Student: A lone aspartate sits among lysines and arginines at this site on a KilA-N DNA-binding domain-containing protein from the FCB group.
The target is: MAKVKNSIKLVLPDEAVISRIYLIRGKKVMLDRDLAEMYGVETRVLNQAVQRNIDRFPKDFIFQLSIKEFENWKSQTVISNSVKMGLRKRPFAFTEQGVSMLSGVLNSAIAVQVHIQIIRIFTKMRDVVDQ
The starting antibody Fv is: VH: DVQLQESGPSLVKPSQTLSLTCSVTGDSVSNDFWSWIRKFPGNRLEYMGYVFDEELLFYNPSLKSRISITRDTSKNQYYLDLNSVTTEDTATYYCANVRGEYWGQGTLVTVSA VL: DIVLTQSPATLSVTPGNSVSLSCRASQSIGDRLHWYQQKSHESPRLLIKFANTLESGIPSRFSGSGSGTDFTLSINSVETEDFGMYFCQQAQQQPRTFGGGTKLEIK

This is the structural model for those sequences.
């Protein structure tokens, strides 16, 4: 029996992915917890993969939210869910280049499919905003 | 421009704890993964471990019962503690970020009675 | 632990000539091999990352190649400032490990 149930995360509509793209430090980013959900892994597993491959993530690919950025992000999202989650650790944020690198280090068919969707959305957003 | 500087004793007695400090300037210690590496006589390098925070860290299994790497964001420093040292821990100790872009000058620590 | 074997242990060269230094891994490490230079009384300096990517600020006479288990650092037209020790480091598997080094010296 193959464990491919998480590959069905490709049913996530583009609008749901777009709502998980934030503007922080003037950059379009996605957070570790949202990326982990889309890849079908725990956030800790995602962050351990980054840790083992940190040489591939220069500081313009990944950064941890500052305390102020984290509090601001919490105020902009649904607070009732954050109370249930017990958010204590500040997320890592991944730029478009960071998301691209993350796909390579996860090395799975799920990561490739999710990555293609995310990059197409980033490209579309760039074409509309920059023009 | 990021700079690292090791500080601490140059002589430690066997069975004591070796404690070194790495002072970071030009960046916040909270913004990177920070490591300790040592060079033994005869040019052998050993990767001791690294820290980002209490969840994202690594200790070389050859040292894991003796080693602790911690950080202090208010002082912008990170630390090496190596317990129960022997003469075989005599080496030049370097602090460096894990990507290897920035290194301290190195500090020679001699373990002898 | 992954063992990296560097050869030769010492390499004598006249400035202006080109050289190649070898690093061999005990198992496949893909492209996760970095090269460092360490001159006398200095700290290590990152030269090449991921087998073939030149670090910013490193002269273009340095280049790297290889994948899997066999890796090469090449210095085209060695300059007097290039003499010193060269170490490879693998980053595929924790703990990261270093090779024993190659001493590049003036002939």
């Amino acid at each position: 029996m193959a464990k491919v149930k998480n590959s069905i995360k490709l049913v996530l509509p583009d609008e749901a992915v777009i709502s998980r793209i934030y503007l922080i430090r003037g950059k379009k980013v996605m957070l570790d917890r949202d990326l982990a959900e889309m890849y079908g892994v725990e956030t800790r597993v995602l962050n351990q993969a980054v840790q083992r491959n940190i040489d591939r993530f220069p500081k313009d690919f990944i950064f941890q939210l500052s305390i102020k950025e984290f509090e601001n992000w919490k105020s902009q999202t649904v607070i009732s869910n954050s109370v249930k989650m017990g958010l204590r650790k500040r997320p890592f944020a991944f730029t478009e280049q960071g998301v691209s690198m993350l796909s390579g280090v996860l090395n799975s068919a799920i990561a490739v499919q999710v990555h293609i969707q995310i990059i197409r959305i980033f490209t579309k957003m760039r074409d509309v905003v920059d023009q | 421009d990021v700079q690292l500087q090791e500080s601490g004793p140059s002589l430690v007695k066997p069975s004591q704890t070796l404690s070194l400090t790495c002072s970071v300037t030009g960046d916040s210690v909270s913004n990177d993964f920070w490591s300790w590496i040592r060079k033994f006589p005869g040019n052998r390098l050993e990767y001791m471990g690294y820290v980002f925070d209490e969840e994202l860290l690594f200790y070389n299994p050859s040292l894991k019962s003796r080693i602790s790497i911690t950080r202090d964001t208010s002082k912008n420093q990170y630390y090496l503690d190596l317990n129960s040292v022997t003469t075989e821990d005599t080496a030049t100790y370097y602090c460096a970020n894990v990507r290897g872009e920035y290194w301290g000058q190195g500090t020679l620590v001699t373990v002898s009675a | 632990d992954i063992v990296l074997t560097q050869s030769p242990a010492t390499l004598s060269v006249t400035p202006g000539n080109s050289v190649s230094l070898s690093c061999r891994a005990s198992q496949s490490i893909g492209d996760r091999l970095h090269w460092y230079q360490q001159k006398s009384h200095e700290s290590p300096r990152l030269l090449i990352k991921f087998a073939n990517t030149l670090e910013s600020g490193i002269p273009s006479r340095f280049s790297g190649s290889g994948s899997g288990t066999d890796f090469t650092l090449s210095i085209n037209s060695v300059e007097t400032e290039d003499f010193g020790m060269y170490f490879c480091q693998q980053a595929q598997q924790q703990p990261r490990t270093f090779g024993g080094g190659t001493k590049l010296e003036i002939k």
How do they meet?

Tutor: The structures and binding changes here come from computation, not observation. Numbering is sequential along each chain; binder residues carry VH or VL, and unprefixed residues are the target's. That aspartate, D55, lies in a helix and meets VL H34, VL F50 and VL R96. VH surrounds nearby Q51 and I54, reaches strand residues Q64 and F92, and forms salt bridges with loop residues K59 and K89. This design is our first reference.

Student: Is the VH N31D/VL A91I/VL Q94D variant a weaker or stronger partner for the target?

Tutor: Stronger, the model predicts. In CDR-L3, VL I91 rests against D55, which alanine only grazed. In CDR-H1, VH D31 gains a backbone hydrogen bond with K59, though VH D32 loses its salt bridge there. VL D94 finds no lasting partner. Fuller packing and added negative charge plausibly help, but the credit is shared. All three mutations enter the reference.

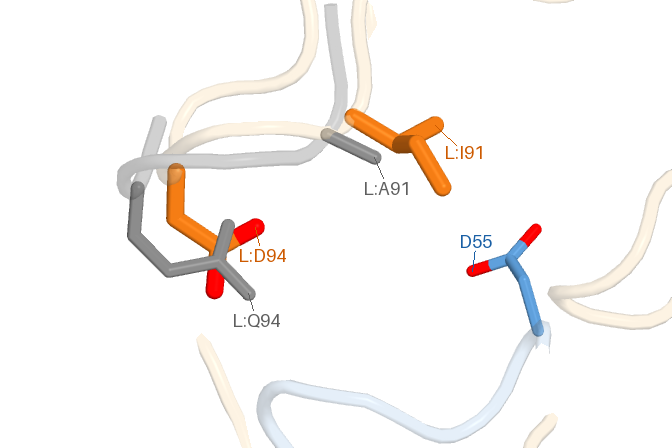
VL A91I/VL Q94D near D55, with old side chains gray, new ones orange and target residues blue. Dashes in these pictures mark polar contacts in a single prediction; the text goes by what most predictions agree on, which may be fewer bonds.

Student: Is VH F33W something I'd regret ordering, binding-wise?

Tutor: No, it improves predicted binding. Phenylalanine in CDR-H1 already lies against Q51 and I54. Tryptophan keeps those contacts, reaches F92 and hydrogen-bonds to Q51, while VH Y50 loses its own bond to that glutamine. The larger ring and its NH donor seem to suit this partly polar patch. We keep it.

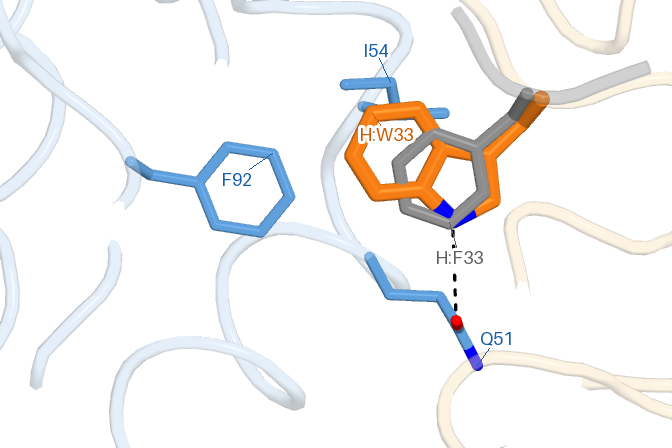
VH F33W with Q51, I54 and F92.

Student: Does VL R32N/VL T53Q do anything to binding at all?

Tutor: Yes, it strengthens it in the model. VL R32 in CDR-L1 puts positive charge beside R56; asparagine hydrogen-bonds to R56 instead. R52 also gains backbone hydrogen bonds with VL I91 and VL Q92, and a salt bridge with VL D94. Relieved repulsion is the likely reason, since VL 53 stays off the target, though neither mutation is tested alone. Both carry forward.

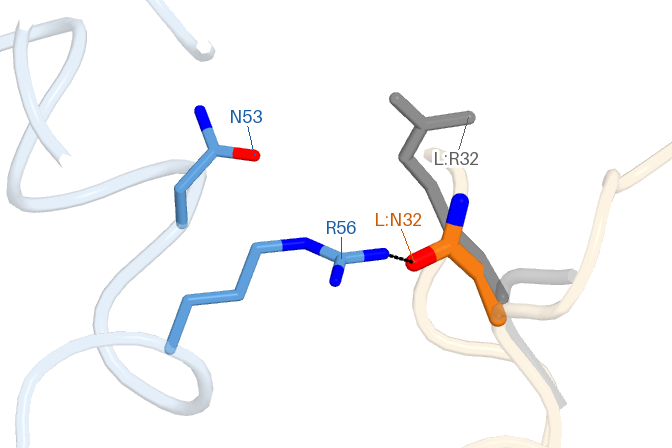
VL R32N with N53 and R56.

Student: Does VH D27I/VH Y50N leave binding unchanged?

Tutor: Yes, about unchanged by prediction. VH I27 trades a salt bridge with K59 for packing against it, and VH N50 in CDR-H2 only brushes Q51, where tyrosine sat snugly. Either the original contacts are dispensable or the effects offset. The reference stays.

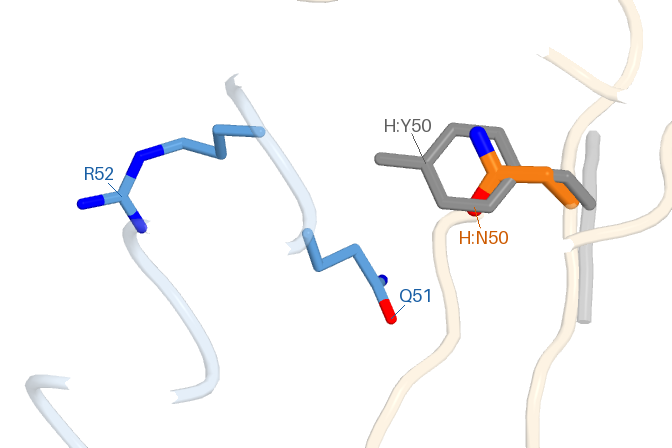
VH Y50N with Q51 and R52.

Student: Is VH D31I/VH Y50V/VL D94E a weaker or stronger partner?

Tutor: Weaker, the prediction says. VH I31 loses the backbone hydrogen bond with K59, VH V50 falls away from Q51, and VL E94 drops the salt bridge to R52. Glutamate keeps the charge, so reach may matter there, but the blame can't be divided. We keep none of them.

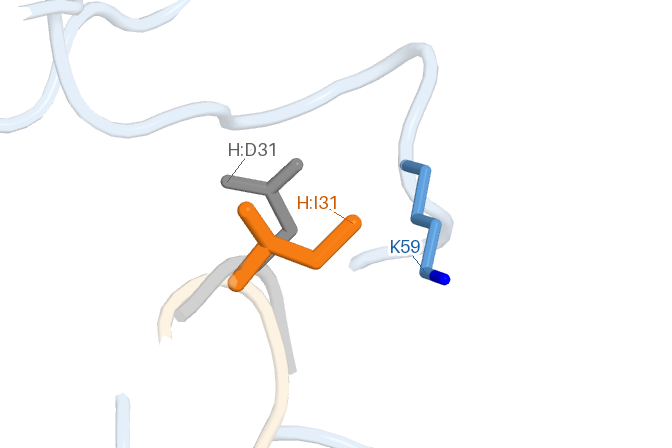
VH D31I beside K59.

Student: Would I regret ordering VL N32W?

Tutor: Probably; predicted binding gets worse. Tryptophan lies against N53 and R56 but gives up the hydrogen bond to R56. VL I91 and VL D94 also lose their bonds to R52. The bulky ring may keep CDR-L3 from settling, so asparagine stays.

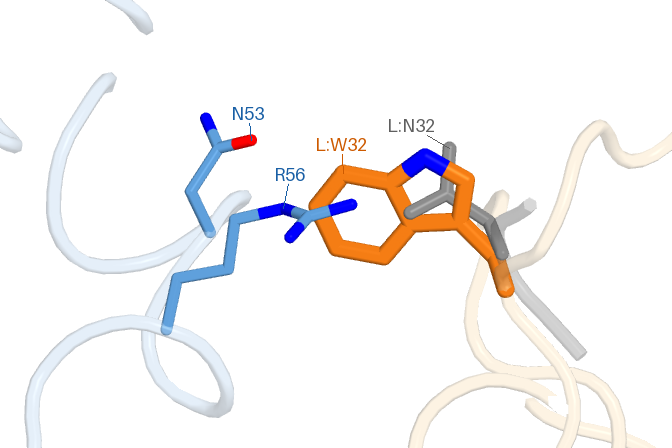
VL N32W with N53 and R56.

Student: Does VH L57I do anything to binding?

Tutor: Not really, it's computed to be about neutral. This CDR-H2 position loses its backbone hydrogen bond with Q51, while VL D94 gains packing against R52. That bond seems dispensable, or is compensated. The reference keeps leucine.

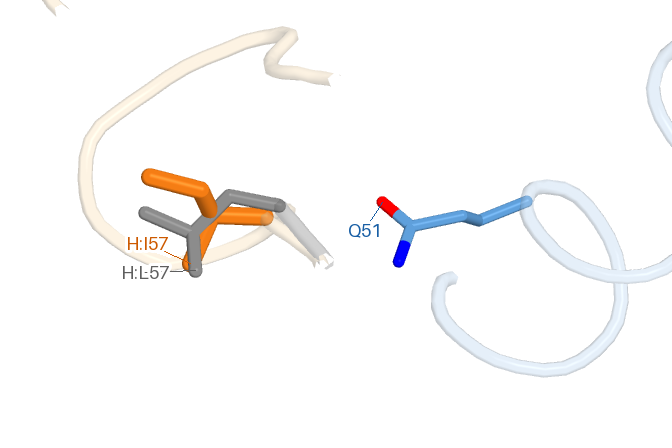
VH L57I beside Q51.

Student: Does VH D53G/VH L57Y/VL F50V leave binding unchanged?

Tutor: No, predicted binding goes down sharply. Glycine removes a salt bridge to K89, and valine in CDR-L2 loses the ring's contact with D55 and R56. VH Y57 keeps the backbone bond with Q51, but VH W33 loses its Q51 bond and its F92 contact. A new bridge from VH D31 to R25 apparently can't compensate. The reference stands.

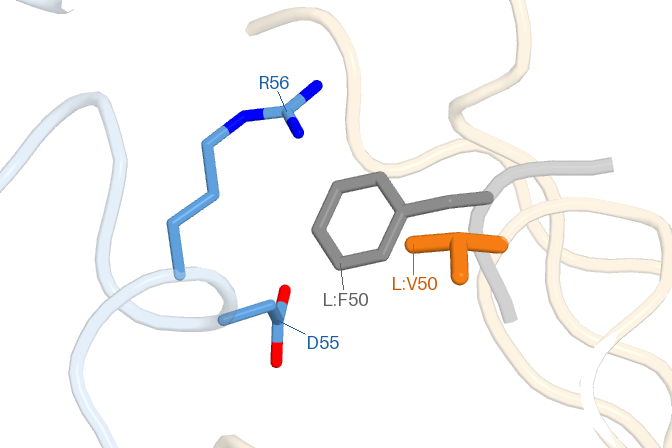
VL F50V with D55 and R56.

Student: Is VH W33D/VH R99D/VL D31Q a weaker or stronger partner?

Tutor: Far weaker, it appears in the model, which can't place this variant reliably, so its contacts are unknown. In the reference, VH R99 in CDR-H3 hydrogen-bonds to the backbone of I54 and F57, and VL D31 pairs with R56. Aspartate can supply neither arginine's donors nor tryptophan's broad surface, and glutamine lacks the charge. Any of these could matter; none is kept.

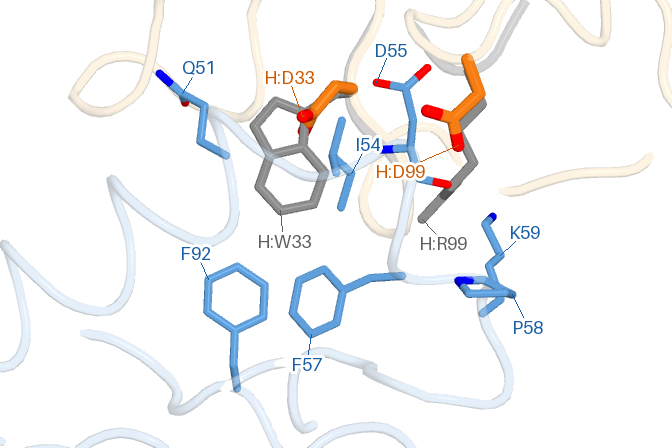
VH W33D/VH R99D laid onto the earlier design's pose, with Q51, I54, D55, F57, P58, K59 and F92.

Student: Is VH D31N/VH D32G/VH Y50D an order I'd regret?

Tutor: Probably; predicted binding gets much worse. Both mutated CDR-H1 positions let go of K59, as does the VH D27 salt bridge. VH D50 pairs with R52, but the binder shifts and VH W33 loses its bond to Q51. The new charge pair may come at the expense of the wider fit. The reference is unchanged.

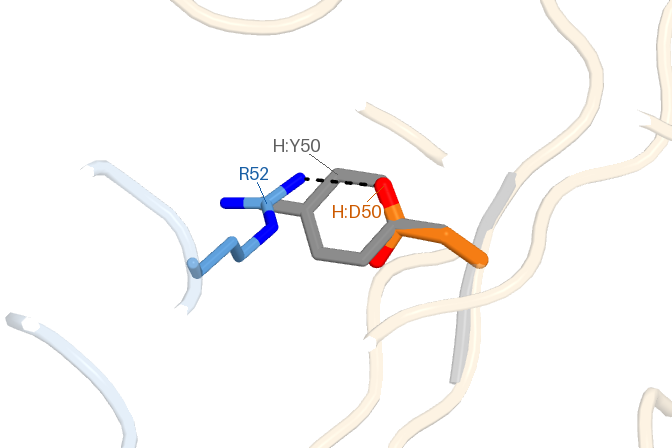
VH Y50D near R52, with the old binder laid onto the new pose.

Student: Does VH W33L/VL N32Y do anything to binding?

Tutor: Yes, it weakens it greatly in the prediction. Leucine holds I54 but loses Q51 and F92. Tyrosine bonds to N53 instead of R56, and VH R99 loses its bond to the I54 backbone. VH Y50 bonds to Q51 again, apparently an insufficient substitute. We keep neither mutation.

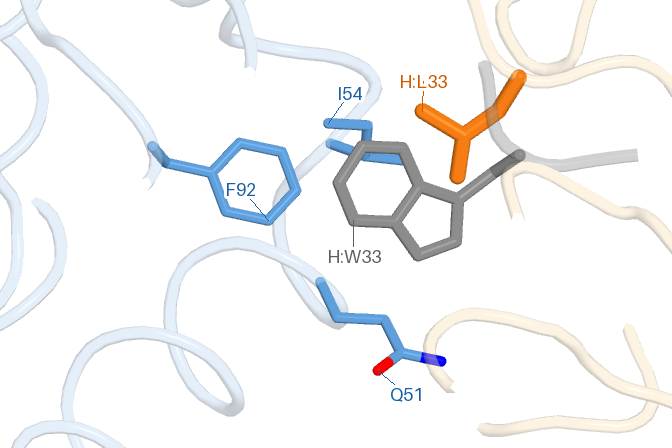
VH W33L with Q51, I54 and F92.

Student: Does VH W33R/VH L57M/VL I91A leave binding unchanged?

Tutor: No, computed binding falls a long way. Arginine retains only I54 among tryptophan's partners, and brings positive charge to a basic site. Alanine gives up the backbone bond with R52 and most contact with D55. Methionine preserves the backbone bond with Q51, making the other two likelier causes. The reference holds.

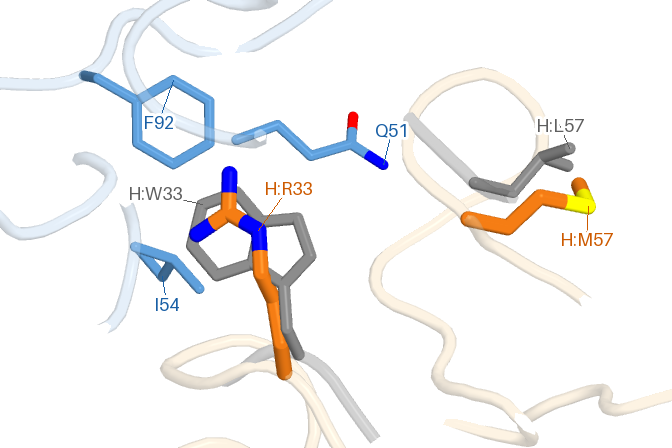
VH W33R/VH L57M with Q51, I54 and F92.

Student: Is VH D31E/VH Y50S/VL R96K a weaker or stronger partner?

Tutor: Weaker, by prediction. VL K96 keeps the D55 salt bridge and avoids arginine's close approach to R52, which looks harmless or helpful. But VH E31 loses the backbone bond with K59, VH S50 misses Q51, and VH R99 no longer nestles against I54. Those losses may dominate, and nothing carries forward.

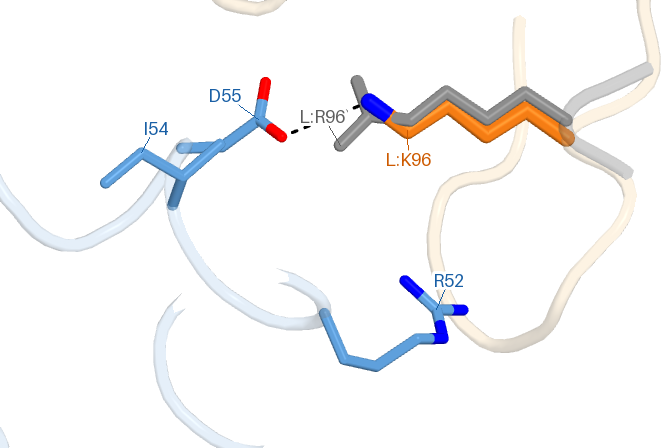
VL R96K with R52, I54 and D55.

Student: Would I regret ordering VH W33F/VL N32R/VL I91A?

Tutor: Probably; modelled binding gets worse. These restore starting residues. Phenylalanine loses F92 and the Q51 hydrogen bond, arginine again crowds R56 with like charge, and alanine only skims R52 and D55. The VL D94 bridge to R52 goes too. This fits the earlier gains without separating them, and the reference remains.

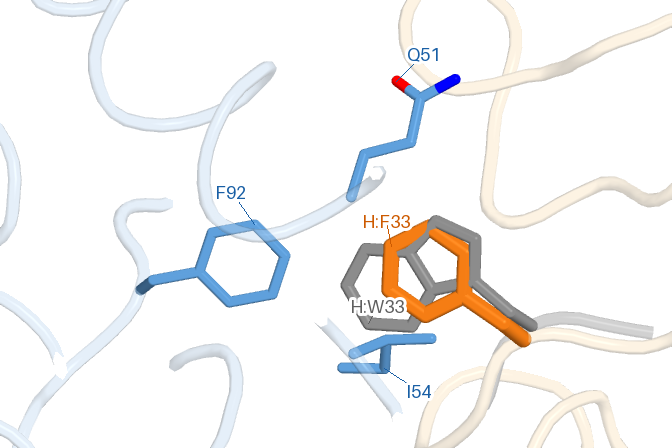
VH W33F with Q51, I54 and F92.

Student: Which design comes out best overall?

Tutor: The reference from the third trial, carrying VH N31D/VH F33W/VL R32N/VL T53Q/VL A91I/VL Q94D. It is predicted to bind far better than the start, with a confidently modelled interface that includes the VH D32 bridge to K59 again.
Its sequence is: VH: DVQLQESGPSLVKPSQTLSLTCSVTGDSVSDDWWSWIRKFPGNRLEYMGYVFDEELLFYNPSLKSRISITRDTSKNQYYLDLNSVTTEDTATYYCANVRGEYWGQGTLVTVSA VL: DIVLTQSPATLSVTPGNSVSLSCRASQSIGDNLHWYQQKSHESPRLLIKFANQLESGIPSRFSGSGSGTDFTLSINSVETEDFGMYFCQQIQQDPRTFGGGTKLEIK

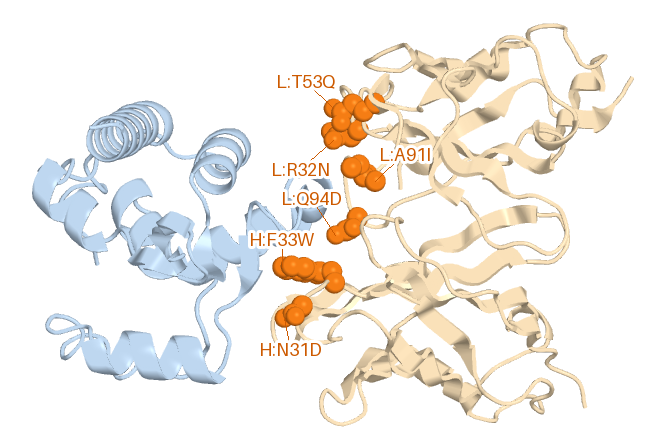
The final complex, target pale blue and binder pale orange, with side chains that differ from the start as orange spheres.

Student: So what does this target want from a binder?

Tutor: The predictions favor tryptophan at VH 33, spanning Q51, I54 and F92, and small, polar asparagine at VL 32, beside R56. Both preferences are backed by single mutations.

With less certainty, they favor aspartates facing the basic residues: VH 31 and VH 32 at K59, VH 53 at K89, VL 31 at R56 and VL 94 at R52. Around D55 they favor VL I91 and VL F50 for packing, with a positive charge at VL 96, while VH R99 donates hydrogen bonds to the neighboring backbone. Isoleucine is tolerated at VH 57, as is VH D27I/VH Y50N.

They argue against bulk or positive charge at VL 32, smaller or charged replacements for VH W33, stripping the acids around K59, and assuming that glutamate can stand in for aspartate.